# Replacements in a minibinder against MraZ

The target is the transcriptional regulator MraZ from Bacteroidales.

Target sequence: MGICGEKSVILENISERMRFSGIISAKVDTKGRVFLPSAFRKQLPEEDMAFVIKRDVHQPCLVIYPRKVWDAEVDMLTSRLNRWNPREAMVLRQFLADAETFVLDNNGRLLLSRRLMQATDIDKEVMFLGMDDRIEIWNKNRGSKPFISDGDFGRIIEELMGRPDGNNAATDTAHISQ

Starting binder: MRLPLPRSERRRLERRLAREYRGDPAGFYYMLSMEYPETHPELAAEYFRQYEREADEYDRRYGRRRQ

Predicted complex (target, then binder):
Amino acid sequence: MGICGEKSVILENISERMRFSGIISAKVDTKGRVFLPSAFRKQLPEEDMAFVIKRDVHQPCLVIYPRKVWDAEVDMLTSRLNRWNPREAMVLRQFLADAETFVLDNNGRLLLSRRLMQATDIDKEVMFLGMDDRIEIWNKNRGSKPFISDGDFGRIIEELMGRPDGNNAATDTAHISQ
Amino acid sequence: MRLPLPRSERRRLERRLAREYRGDPAGFYYMLSMEYPETHPELAAEYFRQYEREADEYDRRYGRRRQ
């Protein structure tokens, strides 16, 4: 029950949770209410409906973080910052201050604040984009465009994935700047 | 160009969504508004307005107290 129970939970997380993919359009009403698409809602943790939403640091979109993912993101950031360094403390402050906590209602609706909508040019139509352990919300016009060309995408994927069986590719892959 | 949905298919869709969104009238009307955007734009707009009315009712009953 003890050690085996924790490993069973890890197994469940690997196979059934926080695996968001695809693009789904939605409409935002005049008060900022929007349905989280059911395909994404089904993959959320059942016991915790509290989430964090903030602007992405780099892209003009909103990011929905499940609480567990958000905590890991903050832990990673703070592990790389020295809070006694004033410039690094400013980064942490700005990162956290931009975040809003929200709770999905029993029917899977969320309310987008005017601040967040204005910051990302979101109005009436959005695209929800699954990003593995988090969900992005884009203005529909921006979210409907390709992010990279098909040719570049294929090359980058091949480079990142390498050879999965590890057949001495490290010795043959002189991609390291030495 | 799209043809209108046959009446029997429309009713089947509506009955399916009514079962799926039982107890969630805002979700029901929202999904109806999304299912008809190209074939019945006037009907889709009417369903979206009904969704907004139901969402307002829900918020009046539950929503602002939870903030």

All structures and outcomes here are computed predictions, and none has been checked by experiment.

## Step 1: F48R/E52N

F48R/E52N, in the binder's third helix, is computed to be strongly unfavorable. In the parent sequence, F48 rests against target K27 and D29, while E52 hydrogen bonds to target T30 despite lying near the like charge of D29. The variant cannot be placed reliably on the target. Losing the aromatic surface or shortening the hydrogen-bonding side chain could each be responsible.

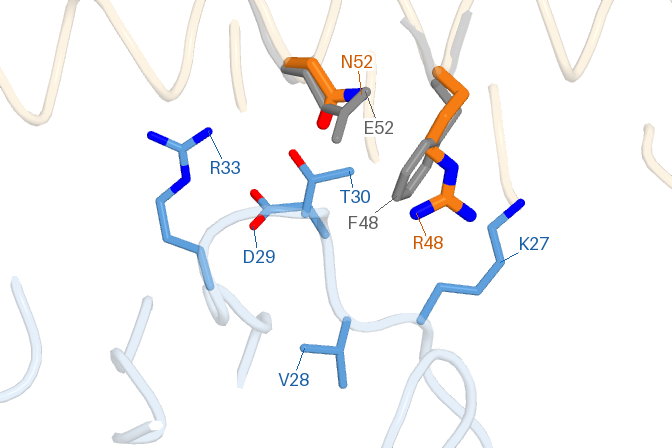
E52N and F48R, overlaid on the parent's pose near target K27, D29, T30 and R33, with old side chains gray, new ones orange and target residues blue. Each close-up shows one of several predicted models, with close polar atoms joined by dashes; the text follows the consensus of the predictions, so the two can differ.

## Step 2: M34E/D59P

The pair M34E/D59P is also computed to be strongly unfavorable. M34, in the binder's second helix, lies against target A26 and K27, and D59, in the third, forms a salt bridge with target R33. No dependable pose emerges. Glutamate puts a charge into a nonpolar contact, and proline both removes a charge and tends to disrupt helices, so either could do the damage.

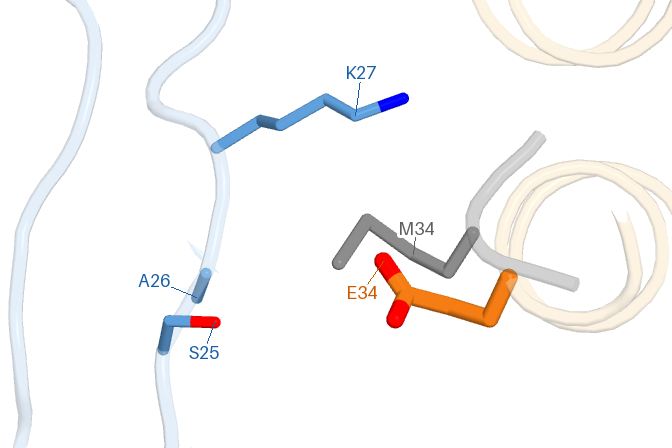
M34E beside target S25, A26 and K27.

## Step 3: Y30T/D56K

For Y30T/D56K, the computed effect is strongly unfavorable. Binder Y30, in the second helix, hydrogen bonds to the backbone of target K27 and leans on target F35. Binder D56 pairs with target K31 and R33. The variant's placement is uncertain, plausibly because threonine lacks tyrosine's reach and lysine brings a positive charge toward a positive patch.

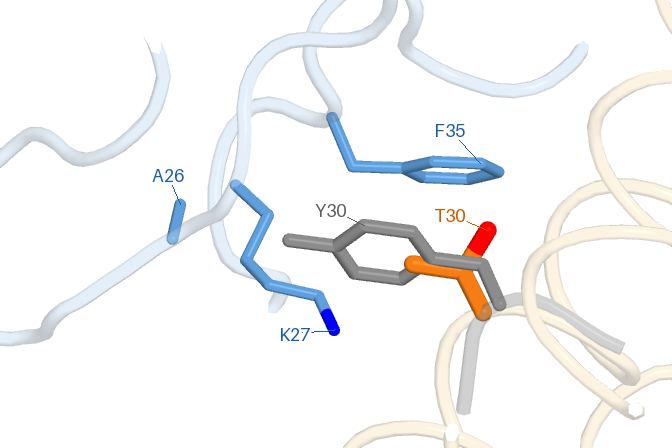
Y30T, overlaid on the parent's pose, near target A26, K27 and F35.

## Step 4: M34Q/D56E

M34Q/D56E is computed to be strongly unfavorable as well. Chemically these replacements are mild: glutamine is about the size of methionine, and glutamate keeps the negative charge. Even so, no convincing complex is predicted. The contact with target A26 and K27 may need a nonpolar side chain, or the salt bridges to target K31 and R33 may need aspartate's shorter reach.

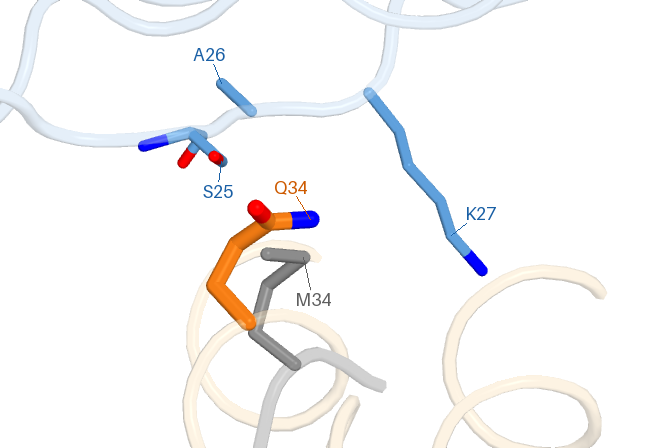
M34Q next to target S25, A26 and K27.

## Step 5: E52D/Y58H

Together, E52D/Y58H are computed to be strongly unfavorable. Binder Y58, in the third helix, only grazes target D105, N106, N107 and R109. Shortening binder E52 could pull its carboxylate away from target T30 while leaving it near the acidic D29. With no trustworthy pose and both positions changed, this remains an inference.

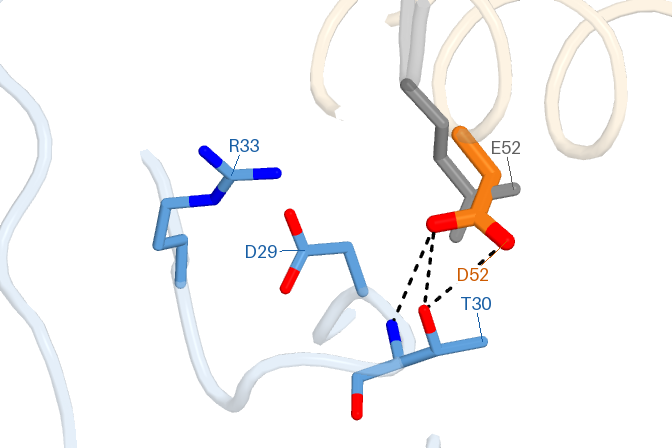
E52D near target D29, T30 and R33.

## Step 6: G27Y/Y51L

The computed result for G27Y/Y51L is strongly unfavorable. Binder G27, in the second helix, just brushes target F35. Binder Y51, in the third, contacts F35 and hydrogen bonds to target D29. The variant finds no well-defined position on the target. A tyrosine may not fit the space glycine leaves, and leucine cannot offer F35 a flat aromatic face.

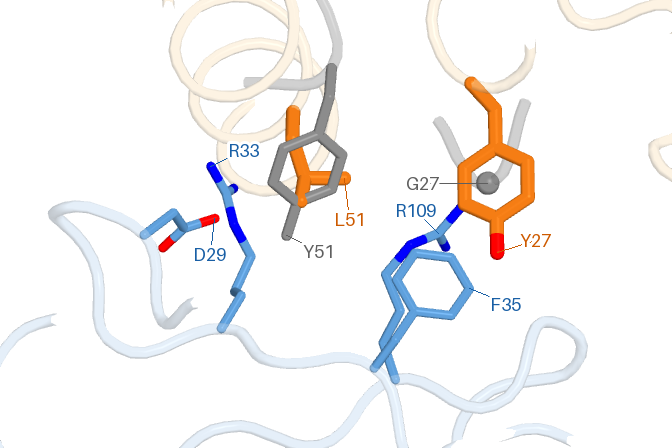
Y51L and G27Y, overlaid on the parent's pose, with target D29, R33, F35 and R109.

## Step 7: A26Q/Q67M

A26Q/Q67M is computed to be favorable. Binder A26, in the second helix, has only slight contact with target F35 and R109, whereas the longer, polar Q26 hydrogen bonds to R109. Binder position 67, the C terminus, has no lasting target contact with either side chain. Elsewhere, binder D24 loses contact with target N107, and binder A55 with target R33. The new hydrogen bond is the likelier source of the gain, though it is not tested alone. Both replacements enter the parent sequence.

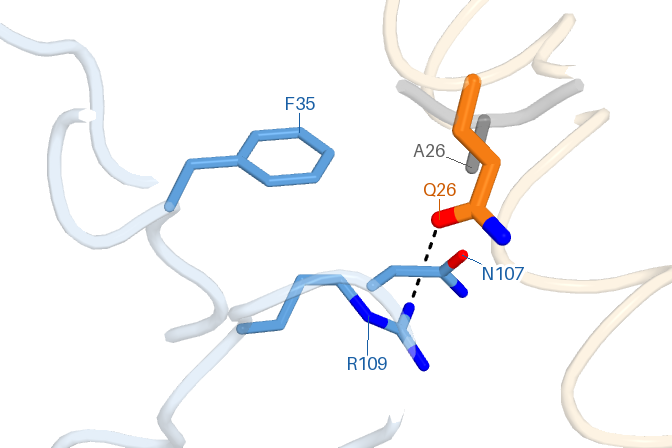
A26Q with target F35, N107 and R109.

## Step 8: R66Q

On its own, R66Q is computed to be about neutral. R66, in the binder's tail, skims target L111, and glutamine makes no persistent contact. So marginal an interaction apparently contributes little. The parent sequence keeps R66.

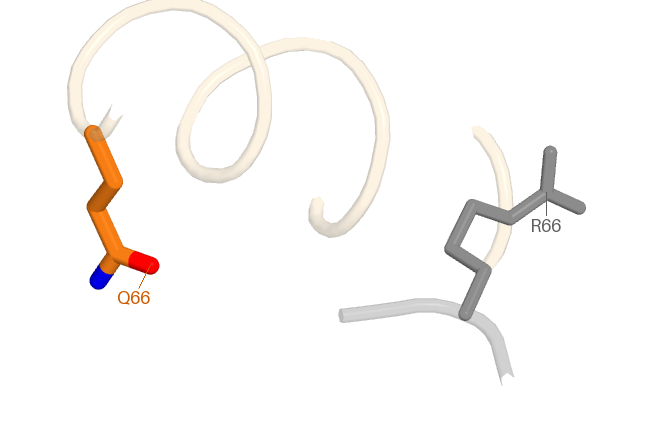
R66Q, with the old binder overlaid on the new pose and no target residue near enough to show.

## Step 9: D24H/Y51F

The combination D24H/Y51F is computed to be favorable. In the binder loop before the second helix, D24 has no stable contact, but H24 sits against target N107 and hydrogen bonds to it. Binder F51 gives up tyrosine's hydrogen bond to target D29 while keeping its ring against D29 and F35.

The surrounding contacts shift too. Binder Q26, Y30 and A55 gain contact with target F35, V34 and R33, respectively. Binder E52 loses its hydrogen bonds to target T30, and the backbone of binder S33 loses its bond to target K27. Neither replacement can take sole credit, but the hydroxyl at 51 appears dispensable in this setting. Both are carried forward.

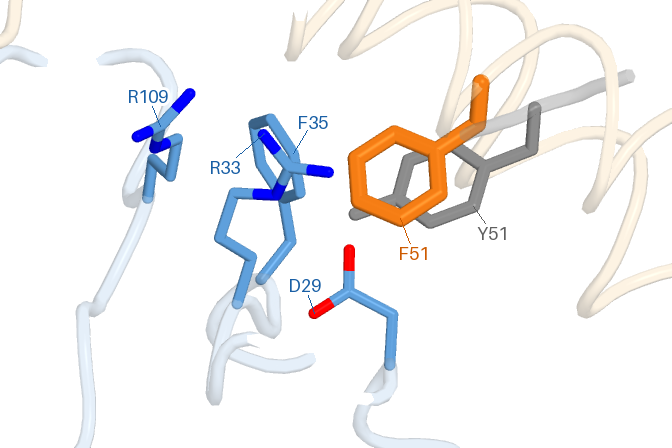
Y51F among target D29, R33, F35 and R109.

## Step 10: Y21W

The single replacement Y21W, in the binder's first helix, is computed to be favorable. Tyrosine rests on target N107. Tryptophan keeps that contact and also reaches target F35 and R41. Its broader ring system probably helps by spanning these neighbors, since it suits both an aromatic partner and the flat surface of an arginine. W21 joins the parent sequence.

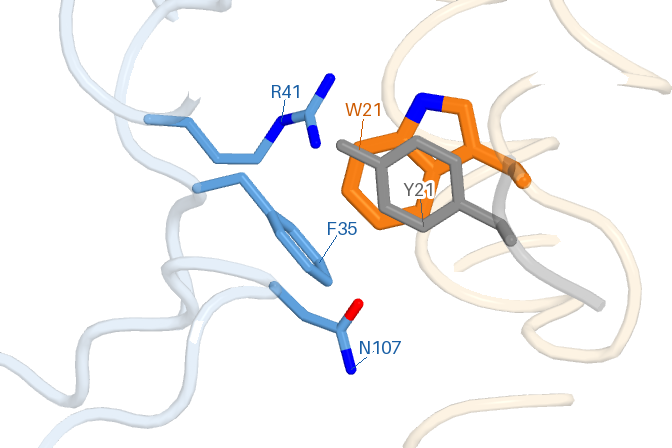
Y21W against target F35, R41 and N107.

## Step 11: Y30L/M67K

Y30L/M67K is computed to be strongly unfavorable, and the variant has no credible pose. Leucine can supply neither the hydrogen bond from binder Y30 to the target K27 backbone nor a ring against target V34 and F35. Because binder M67 makes no regular target contact, position 30 is the more probable cause.

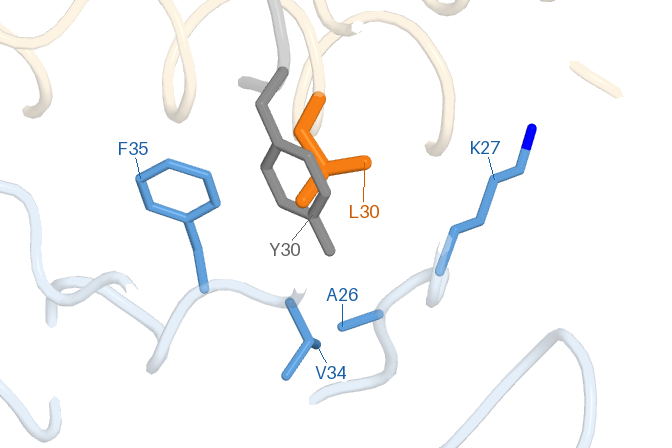
Y30L near target A26, K27, V34 and F35.

## Step 12: W21M/R66H

With W21M/R66H, the computed change is unfavorable. Binder M21 still reaches target F35 but lets go of R41 and N107. Binder H66 loses the arginine's faint contact with target T101, F102 and V103. Since R66Q makes little difference in step 8, the narrower side chain at 21 is the likelier explanation. The parent sequence stands.

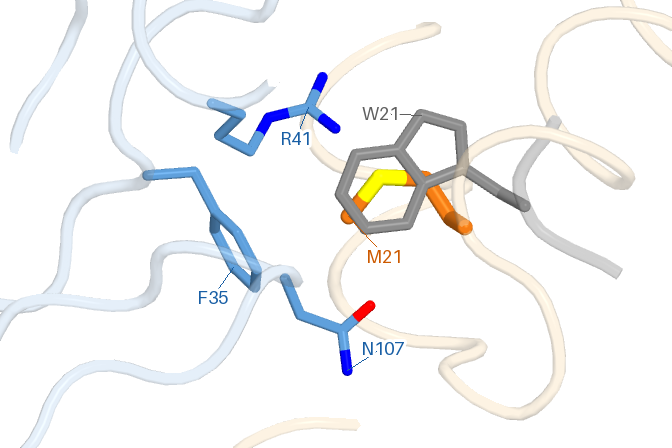
W21M with target F35, R41 and N107.

## Step 13: E52P

E52P is computed to be strongly unfavorable. In the current parent sequence, binder E52 lies against target D29, an apparently awkward meeting of like charges. Proline removes that charge, yet the complex can no longer be modelled with confidence. Proline may distort the third helix, although this would not account for losses with other side chains here.

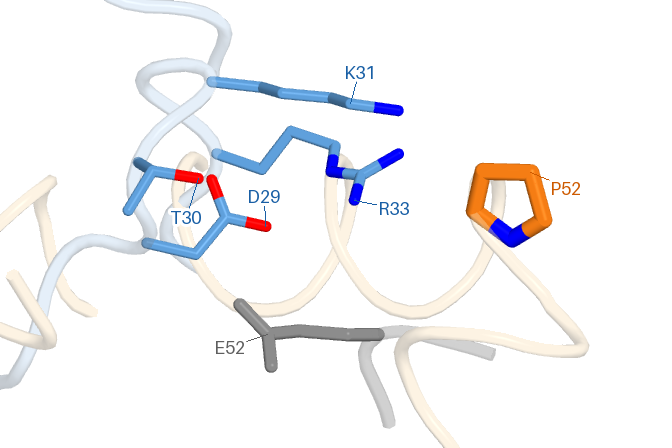
E52P, overlaid on the parent's pose, near target D29, T30, K31 and R33.

## Step 14: E52Y

Like the previous replacement, E52Y is computed to be strongly unfavorable. Tyrosine stays against target D29 without the charge repulsion, while binder M31 loses contact with target F35. These small changes do not explain so large a drop. Glutamate's length and charge may together suit a site that also has target K31 and R33 nearby.

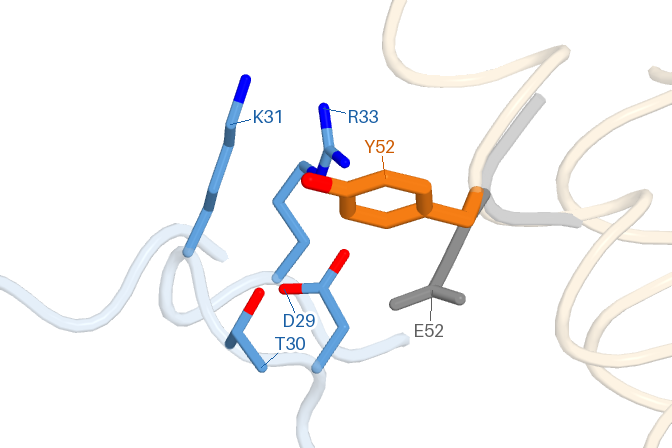
E52Y beside target D29, T30, K31 and R33.

## Step 15: Y30F

Removing a hydroxyl through Y30F is computed to be unfavorable. The binder's ring stays on target V34 and F35, but the hydrogen bond to the target K27 backbone disappears. A new contact between binder F51 and target R33 does not compensate. This isolated change suggests that the hydroxyl matters, probably by satisfying a backbone group on the target's strand. Y30 is retained.

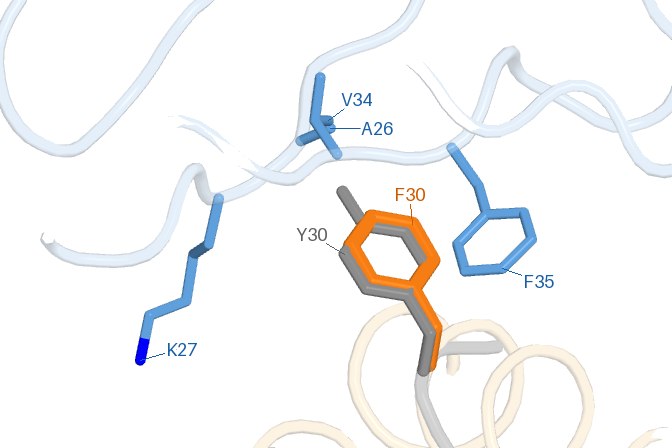
Y30F with target A26, K27, V34 and F35.

## Step 16: M34F/E52L

M34F/E52L is computed to be strongly unfavorable, with no reliable placement on the target. Phenylalanine keeps binder position 34 nonpolar, but may be too bulky and rigid against target A26 and K27. Leucine removes the binder glutamate beside target D29. Other replacements of E52 are costly by themselves, so this step says little about M34F alone.

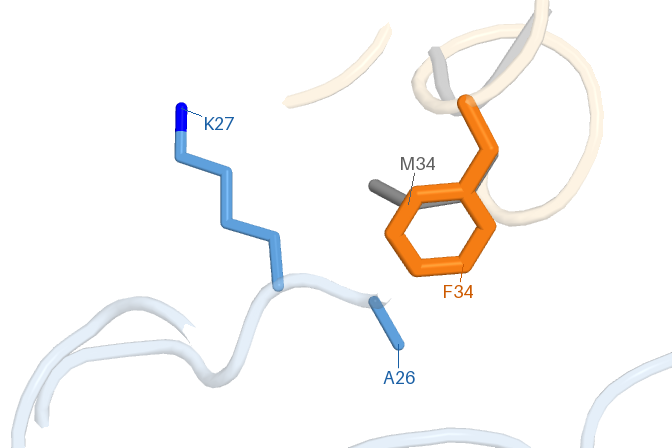
M34F, overlaid on the parent's pose, next to target A26 and K27.

## Step 17: F48W/D59F

The computed outcome of F48W/D59F is strongly unfavorable. Binder D59 now forms salt bridges with target R33 and R109, which phenylalanine cannot do. Tryptophan at binder position 48 may also crowd target K27 and D29. The variant's pose is too uncertain to separate these possibilities.

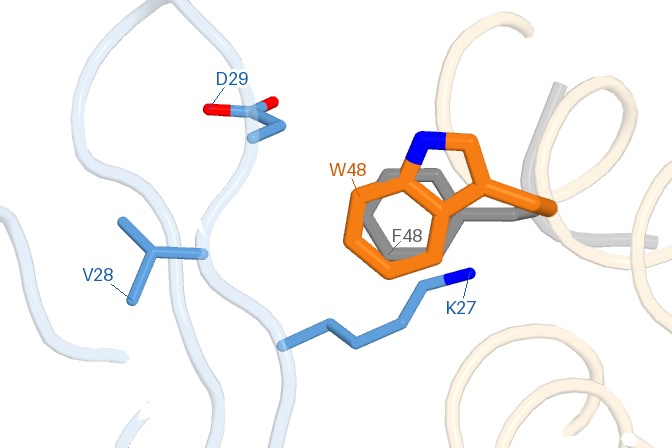
F48W near target K27, V28 and D29.

## Step 18: Y30M/D59Y

Y30M/D59Y is computed to be strongly unfavorable and yields no dependable complex. Methionine lacks the ring and hydroxyl that binder Y30 presents to target V34, F35 and the K27 backbone. Tyrosine at binder position 59 lacks the charge that pairs with target R33 and R109. Both losses plausibly contribute.

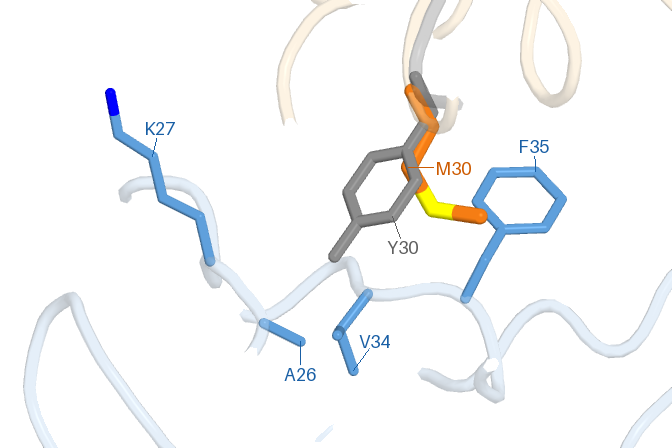
Y30M, overlaid on the parent's pose, near target A26, K27, V34 and F35.

## The resulting design

The best design is the parent sequence from step 10, carrying Y21W/D24H/A26Q/Y51F/Q67M. It is computed to be far more favorable than the start, and its interface is predicted with confidence.

Final binder: MRLPLPRSERRRLERRLAREWRGHPQGFYYMLSMEYPETHPELAAEYFRQFEREADEYDRRYGRRRM

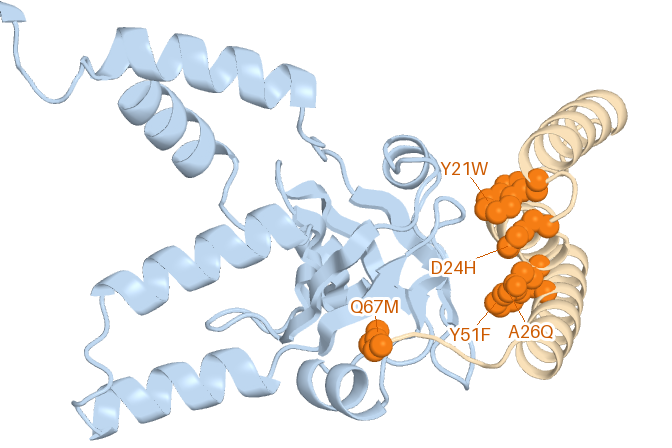
The whole final complex, with the target pale blue, the binder pale orange and side chains that differ from the start as orange spheres.

## What the predictions favor against MraZ

The predictions favor aromatic and nonpolar side chains around target F35, including binder W21, Y30, M31 and F51. The clearest evidence is for a broad ring at 21 that also reaches target R41 and N107, and for tyrosine at 30, whose hydroxyl meets the target K27 backbone. At the edge of this cluster, the favored design has polar partners for target N107 and R109 in binder H24 and Q26.

The target's basic residues are met by acids: binder D56 pairs with K31 and R33, D59 with R33 and R109, and E20 with R41. Binder M34 and F48 cover the stretch around target A26, K27 and D29. Keeping M34, F48, D56 and D59 is the cautious choice, although each is changed only alongside another position. Binder E52 is best kept despite its acidic neighbor, since every variant that replaces it is computed to be strongly unfavorable.

The predictions argue against a narrower side chain at binder position 21, loss of the ring or hydroxyl at 30, removal of the third helix's interface acids, and proline within that helix. Binder positions 66 and 67 appear to contribute little to the interface.